# Nanobody changes against a DUF5666 domain-containing protein

The target is a DUF5666 domain-containing protein from Parvularculaceae.

Target sequence: MLPPLRGALAVKLTGVSGFTGHGSVHYAAMEQGGVLTVSLSGVAGRRADIFADGERAASIAITNGRASATFSSTKGDKLPALADGAHIDIRQNGDIVLSGVLTRV

Starting nanobody (both chains are numbered sequentially): QLQLVESGGGLVQAGGSLRLSCTASGSTWLMGWFRQGPGKEREFVAVIVPLGGVTYYVDSVKGRFTISRDNAKNTLYLQMNSLKSEDTAVYYCAARSEEDPYSGMYWGKGTRVTVSS

Here is the predicted structure of the unmutated complex.
Amino acid sequence: MLPPLRGALAVKLTGVSGFTGHGSVHYAAMEQGGVLTVSLSGVAGRRADIFADGERAASIAITNGRASATFSSTKGDKLPALADGAHIDIRQNGDIVLSGVLTRV
Amino acid sequence: QLQLVESGGGLVQAGGSLRLSCTASGSTWLMGWFRQGPGKEREFVAVIVPLGGVTYYVDSVKGRFTISRDNAKNTLYLQMNSLKSEDTAVYYCAARSEEDPYSGMYWGKGTRVTVSS
């Protein structure tokens, strides 16, 4: 663990309800907020929403089934503080397509 | 197994500059530099995340050190300017694997930087 960071969290997201896509979420917790990096593959459509503990945290654009983006509360994104055990899911049109639980790494 | 190899350390006079490099053998997410001075514990120096280039530095190096990365080459850099004797340390590259986030932090063997007055 990096000493000046409050922690690092990660999860590999897996498909739910018959969806077969995958995702990777990394969160670097800082003193006042953090940085979230999200990568998706095998996800159809053009956009998806990222939810944390039931609240929408961000939206990500999808191209050819793939997406990659970084969100930072220190660069003005409205990103909630995330903690160990936070439930992450990816939603499209109200459906949860990928999910997982952030754990300390 | 992610391997990290540092280079660029050496002897430099106070006020001088050095550039450290670290090449990773695979995809990384969080990469950073730590250092351990004589008789001291290893301390954080700087960290960078992919995409967007978000960086953080320990206060004692802000304005003097710049961390950067070349994702195509899997290489991390630390540009160290205005070096002071208190910057004398072994500098370690550290990274987390993108493909195995639960494997913890990987460390290089370090590169020695000596700043003489």

All structures and binding outcomes described here are computational predictions, not measured results.

## Step 1: Leu30 to Gly, Tyr56 to Leu, Pro101 to Lys

With Leu30 to Gly, Tyr56 to Leu and Pro101 to Lys, the binder ranks worse than the start. The changes fall in or near its three binding loops. Neither design is placed reliably on the target, so contacts cannot explain the difference. The start remains the running best.

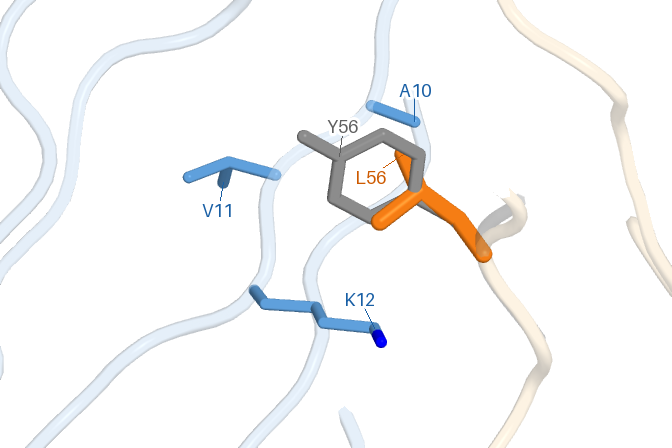
Tyr56 to Leu, with the old binder overlaid on the new pose: old side chain gray, new one orange, and target Ala10, Val11 and Lys12 blue. In every panel, a dashed line is a polar contact in that particular model; the text counts only contacts that most of the models share.

## Step 2: Trp29 to Tyr, Val47 to Met, Pro50 to Gln

The calculation disfavors Trp29 to Tyr, Val47 to Met and Pro50 to Gln. The binder's first loop gets a smaller aromatic ring, and the approach to its second gets more flexible side chains. There is still no dependable pose to interpret, and the start is kept.

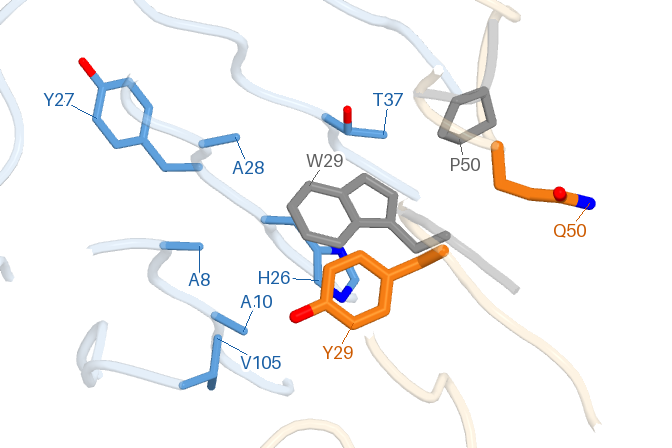
Trp29 to Tyr and Pro50 to Gln, with target Ala8, His26, Tyr27 and Thr37.

## Step 3: Tyr56 to Phe, Pro101 to Ile

Tyr56 to Phe with Pro101 to Ile comes out ahead in the prediction and becomes the running best. A well-defined complex now appears. Binder Ile101, in the third loop, lies against target strand residues Ala10, Val11, Lys12 and His26, while binder Phe56, flanking the second loop, meets target Gln32.

Isoleucine plausibly suits the small hydrophobic side chains and the lysine's carbon stem on this patch, and removing proline may free the loop to reach them. Neither change can be credited alone.

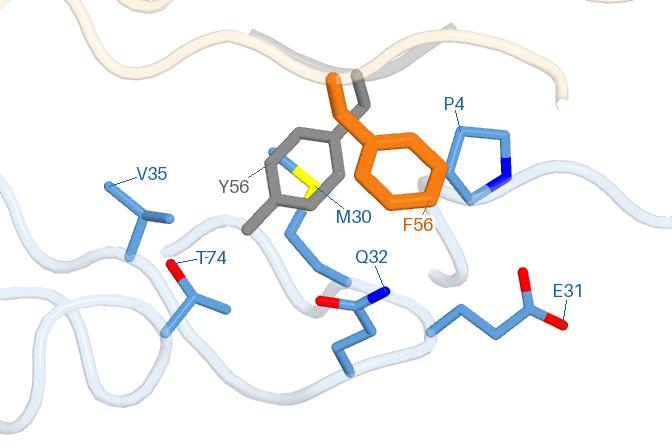
Tyr56 to Phe, with target Met30, Gln32, Val35 and Thr74.

## Step 4: Leu30 to Trp, Val54 to Gln

Leu30 to Trp with Val54 to Gln is predicted to be very damaging, and both are dropped. In the running best, binder Leu30 rests on target Leu5, and binder Val54 on target Ser72 and Lys75. The variant has no reliable placement. The large indole may crowd the first site, or the polar amide may suit the second poorly.

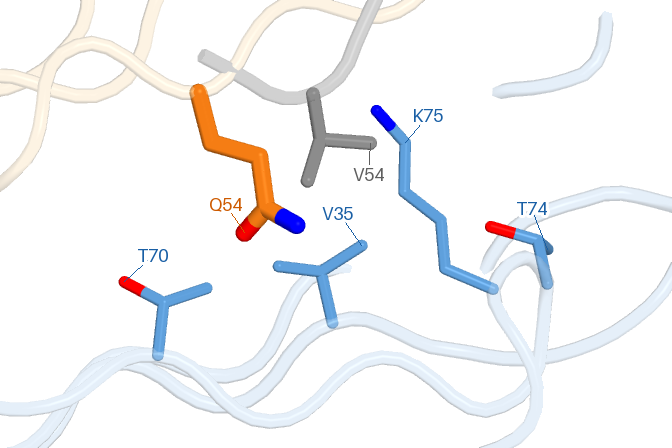
Val54 to Gln, with target Val35, Thr70, Thr74 and Lys75.

## Step 5: Val54 to Glu, Ile101 to Ser

After Val54 to Glu and Ile101 to Ser, predicted affinity is much lower, so the running best stands. A glutamate near target Lys75 might seem to offer a salt bridge, but no trustworthy pose emerges to support one. Serine also lacks the hydrocarbon that binder Ile101 lays over target Ala10 and Val11. Lost nonpolar surface at either position could be responsible.

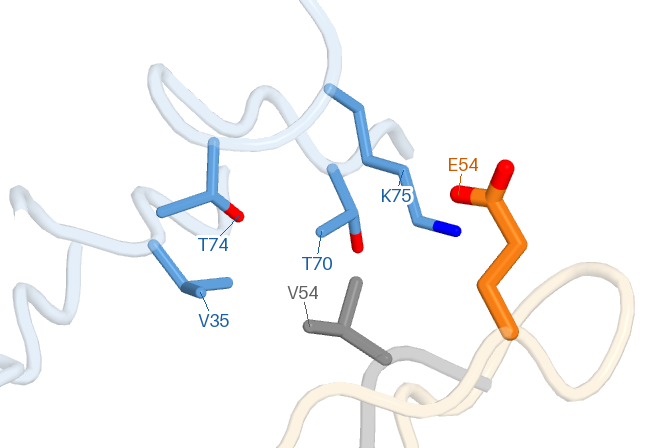
Val54 to Glu, with target Val35, Thr70, Thr74 and Lys75.

## Step 6: Trp29 to Leu, Leu51 to Gln

Trp29 to Leu plus Leu51 to Gln ranks far worse and is set aside. Binder Trp29 contacts target Ala8 and His26, hydrogen bonding to the latter. Binder Leu51 sits against target Thr37, Ser68 and Ala69, with a backbone hydrogen bond to Thr70. Altering both leaves the pose uncertain. Glutamine could keep a backbone bond, so any cost at position 51 more likely comes from burying a polar group.

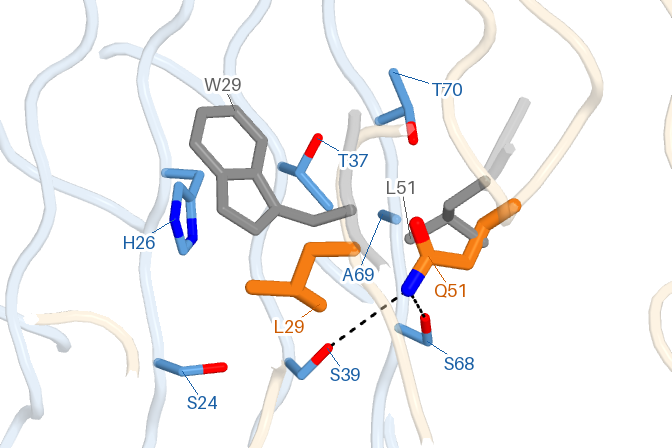
Leu51 to Gln and Trp29 to Leu, with target His26, Thr37, Ser68 and Thr70.

## Step 7: Gly52 to Gln, Tyr102 to Leu

Together, Gly52 to Gln and Tyr102 to Leu are strongly disfavored by the calculation, and neither is kept. Beforehand, binder Gly52 only grazes target Thr70 and Lys75, and binder Tyr102 hydrogen bonds to the backbone of target Lys12. Afterwards the model cannot place the binder with confidence. There may be little room for a side chain at position 52, or leucine may fail to support the tyrosine's interaction.

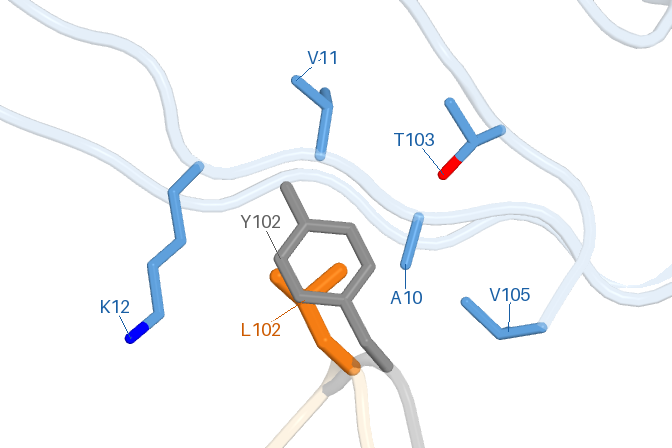
Tyr102 to Leu, with target Ala10, Val11, Lys12 and Val105.

## Step 8: Trp29 to Ile, Ser103 to Ala

Trp29 to Ile with Ser103 to Ala is predicted to be advantageous, and both join the running best. Binder Ile29 still touches target His26 but gives up the tryptophan's hydrogen bond and its contact with target Ala8. Binder Ala103, like the serine, just brushes target Val105.

Nearby, binder Arg96 gains target His26 and binder Tyr102 gains target Ala10, while binder Leu51 and Ile101 lose target Thr37 and His26 respectively. The benefit may come from this repacking. The tryptophan's hydrogen bond, at least, appears dispensable.

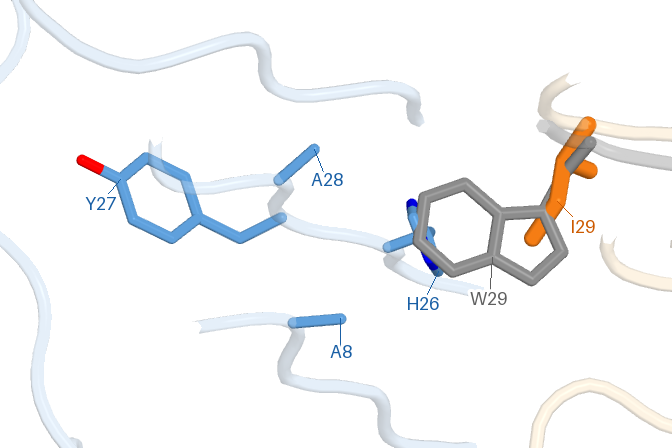
Trp29 to Ile, with target Ala8, His26, Tyr27 and Ala28.

## Step 9: Leu51 to Pro, Ile101 to Pro

Leu51 to Pro with Ile101 to Pro comes out far behind in the prediction, leaving the running best unchanged. Binder Leu51 makes the backbone hydrogen bond to target Thr70, and binder Ile101 covers target Ala10, Val11, Lys12 and Ser24. Proline has no backbone NH and restricts loop shape, so it could disturb either site. No convincing pose remains.

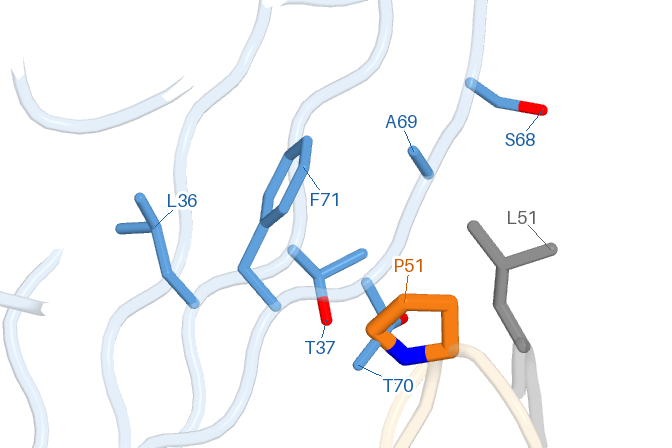
Leu51 to Pro, overlaid on the earlier design's pose, with target Thr37, Ser68, Ala69 and Thr70.

## Step 10: Pro50 to Ile, Val54 to Ile, Phe56 to Ser

With Pro50 to Ile, Val54 to Ile and Phe56 to Ser, predicted affinity is higher, and all three are carried forward. Binder Ile54 keeps target Lys75 and exchanges target Ser72 for the hydrophobic Met30 and Val35. Binder Phe56 had been covering those two and target Thr74, whereas Ser56 only skims target Met30 and Glu31. Binder Tyr102 loses target Ala10.

Ile54 may be compensating for the missing ring. Binder position 50 has no consistent target contact before or after, so any effect there is probably indirect.

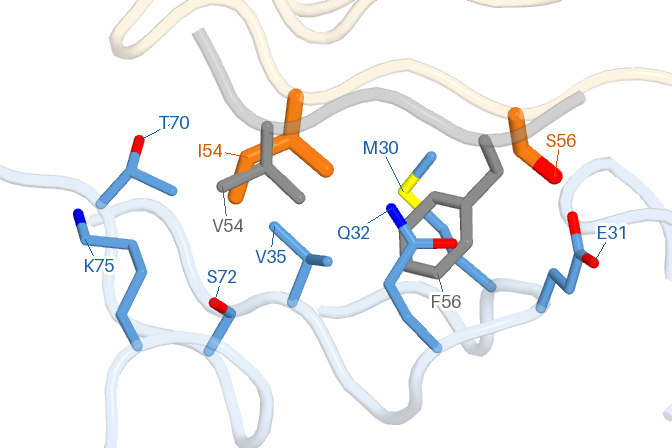
Val54 to Ile and Phe56 to Ser, with target Met30, Glu31, Val35 and Lys75.

## Step 11: Leu51 to Thr, Ile101 to Phe

Leu51 to Thr with Ile101 to Phe is heavily disfavored by the calculation, and the pair is discarded. The binder's position becomes unreliable. Threonine may be too short and polar to replace leucine against target Thr37, Ser68 and Ala69. Phenylalanine is hydrophobic, but its rigid ring may not fit where isoleucine meets target Ala10 and Val11.

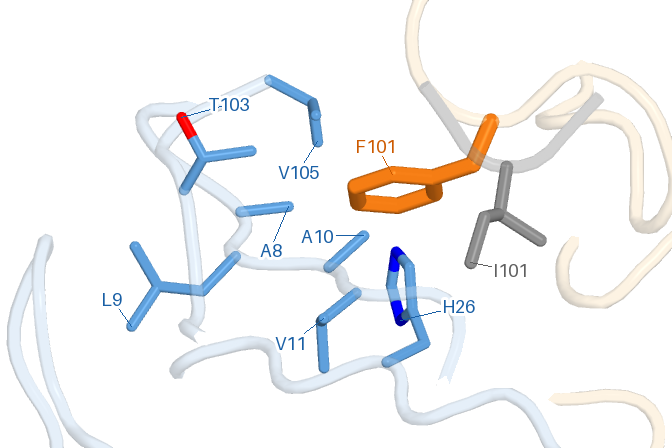
Ile101 to Phe, overlaid on the earlier design's pose, with target Ala8, Ala10, Val11 and His26.

## Step 12: Val49 to Ala, Ile54 to Thr

Val49 to Ala with Ile54 to Thr ranks far worse than the running best, which is retained. Binder Val49 and Ile54 both lean on target Met30 and Val35, and the variant has no well-defined pose. Each change removes hydrocarbon facing the same patch, which suggests that the patch needs nonpolar cover.

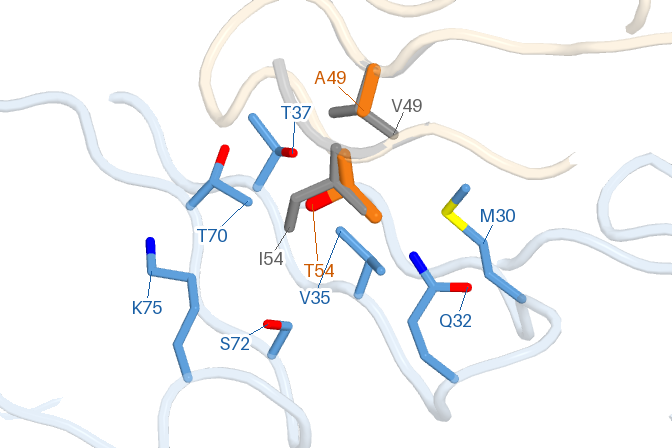
Ile54 to Thr and Val49 to Ala, overlaid on the earlier design's pose, with target Met30, Val35 and Lys75.

## Step 13: Ser56 to Tyr, Glu98 to Val

Ser56 to Tyr with Glu98 to Val is predicted to be tolerated, ranking about level with the running best without replacing it. Binder Tyr56 turns a light touch on target Met30 into packing and hydrogen bonds to target Thr74. Binder Val98 loses the glutamate's marginal contact with target Ser39, and binder Ile54 loses target Val35. The gains and losses may simply cancel.

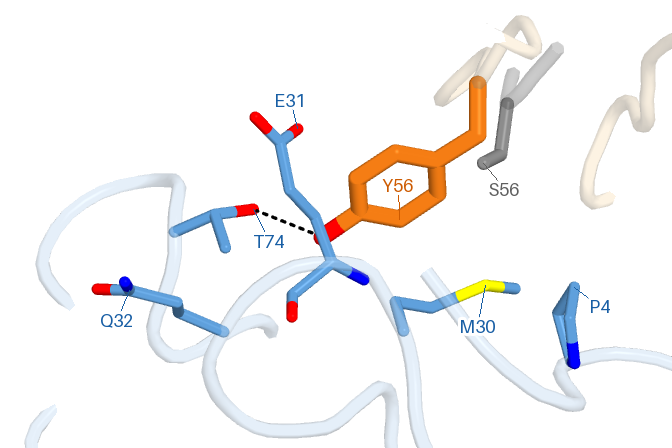
Ser56 to Tyr, with target Met30, Glu31, Gln32 and Thr74.

## Step 14: Ser56 to Phe, Arg96 to Tyr

Ser56 to Phe with Arg96 to Tyr is strongly favored by the calculation and gives a new running best. Binder Phe56 again covers target Met30, Val35 and Thr74. At the base of the third loop, binder Tyr96 keeps the arginine's contacts with target Ala8 and His26, though not Val105. Binder Ile29 gains target Thr37, binder framework residue Phe44 gains target Leu5, and binder Ile54 loses target Val35.

Both rings plausibly suit these largely uncharged surfaces better than a small hydroxyl or a positive charge does, but their shares of the gain cannot be separated.

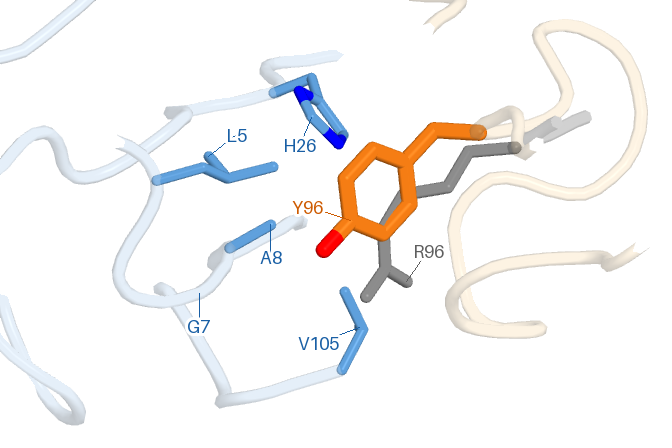
Arg96 to Tyr, with target Leu5, Ala8, His26 and Val105.

## Step 15: Leu30 to Met, Tyr102 to Asp

Leu30 to Met and Tyr102 to Asp give much lower predicted affinity and are not adopted. Binder Leu30 has only a glancing contact with target Ala28, whereas binder Tyr102 lies on target Val11 and Lys12 and bonds to the Lys12 backbone. The variant cannot be positioned reliably. Trading that ring for a short, charged side chain seems the likelier cause, though methionine is not tested alone.

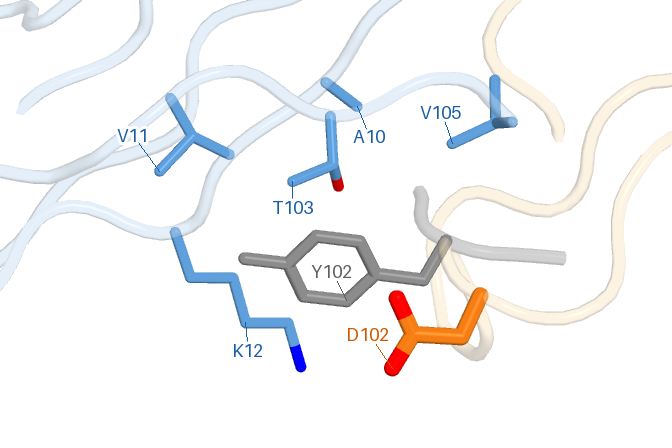
Tyr102 to Asp, with target Ala10, Val11, Lys12 and Val105.

## Step 16: Ile54 to Tyr, Tyr102 to Trp

Ile54 to Tyr with Tyr102 to Trp falls far behind in the prediction, and the running best holds. Binder Tyr54 keeps target Lys75 and adds Thr70 and Ser72. Binder Trp102 keeps target Val11 and Lys12 and adds Ala10 and Val105, but the hydrogen bond to the Lys12 backbone disappears. That loss, or strain from the bulkier rings, may outweigh the broader contact.

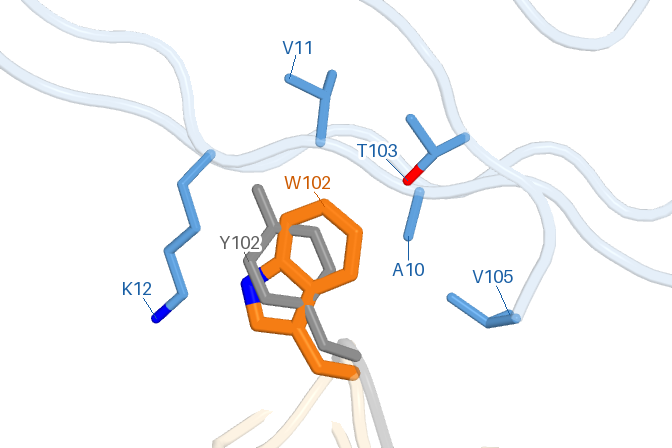
Tyr102 to Trp, with target Ala10, Val11, Lys12 and Val105.

## The resulting design

The overall best is the design from step 14, which ranks far better than the start and has a confidently predicted interface. It carries Trp29 to Ile, Pro50 to Ile, Val54 to Ile, Tyr56 to Phe, Arg96 to Tyr, Pro101 to Ile and Ser103 to Ala.

Final sequence: QLQLVESGGGLVQAGGSLRLSCTASGSTILMGWFRQGPGKEREFVAVIVILGGITFYVDSVKGRFTISRDNAKNTLYLQMNSLKSEDTAVYYCAAYSEEDIYAGMYWGKGTRVTVSS

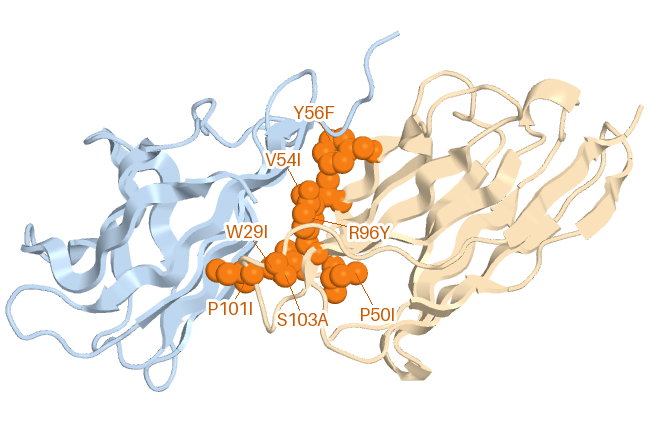
The whole final complex, with the target pale blue, the binder pale orange and side chains that differ from the start as orange spheres.

## What this target wants from a binder

The predictions favor a mostly hydrophobic interface with closely sized side chains, although every preference is inferred from combined changes. Over the target strand from Ala10 to Lys12, they favor a branched aliphatic Ile101 on the binder beside Tyr102, which hydrogen bonds to the target backbone. Around target His26, they favor a compact Ile29 and an aromatic Tyr96 on the binder.

Binder Val49 and Phe56 supply nonpolar cover for the target's Met30 and Val35 patch, with the aliphatic Ile54 against target Lys75. Binder Leu51 fits against target Ser68 and Ala69 and holds a backbone hydrogen bond to target Thr70. Binder Phe44 adds a ring against target Pro4 and Leu5.

The predictions disfavor combinations that put polar residues at binder positions 51, 54 or 101, proline at 51 or 101, or larger rings at 54, 101 or 102. The same holds for those that shrink Val49 or replace Leu30, Gly52 or Tyr102. Extra bulk is best avoided where it costs a hydrogen bond to the target backbone, even if it widens the contact.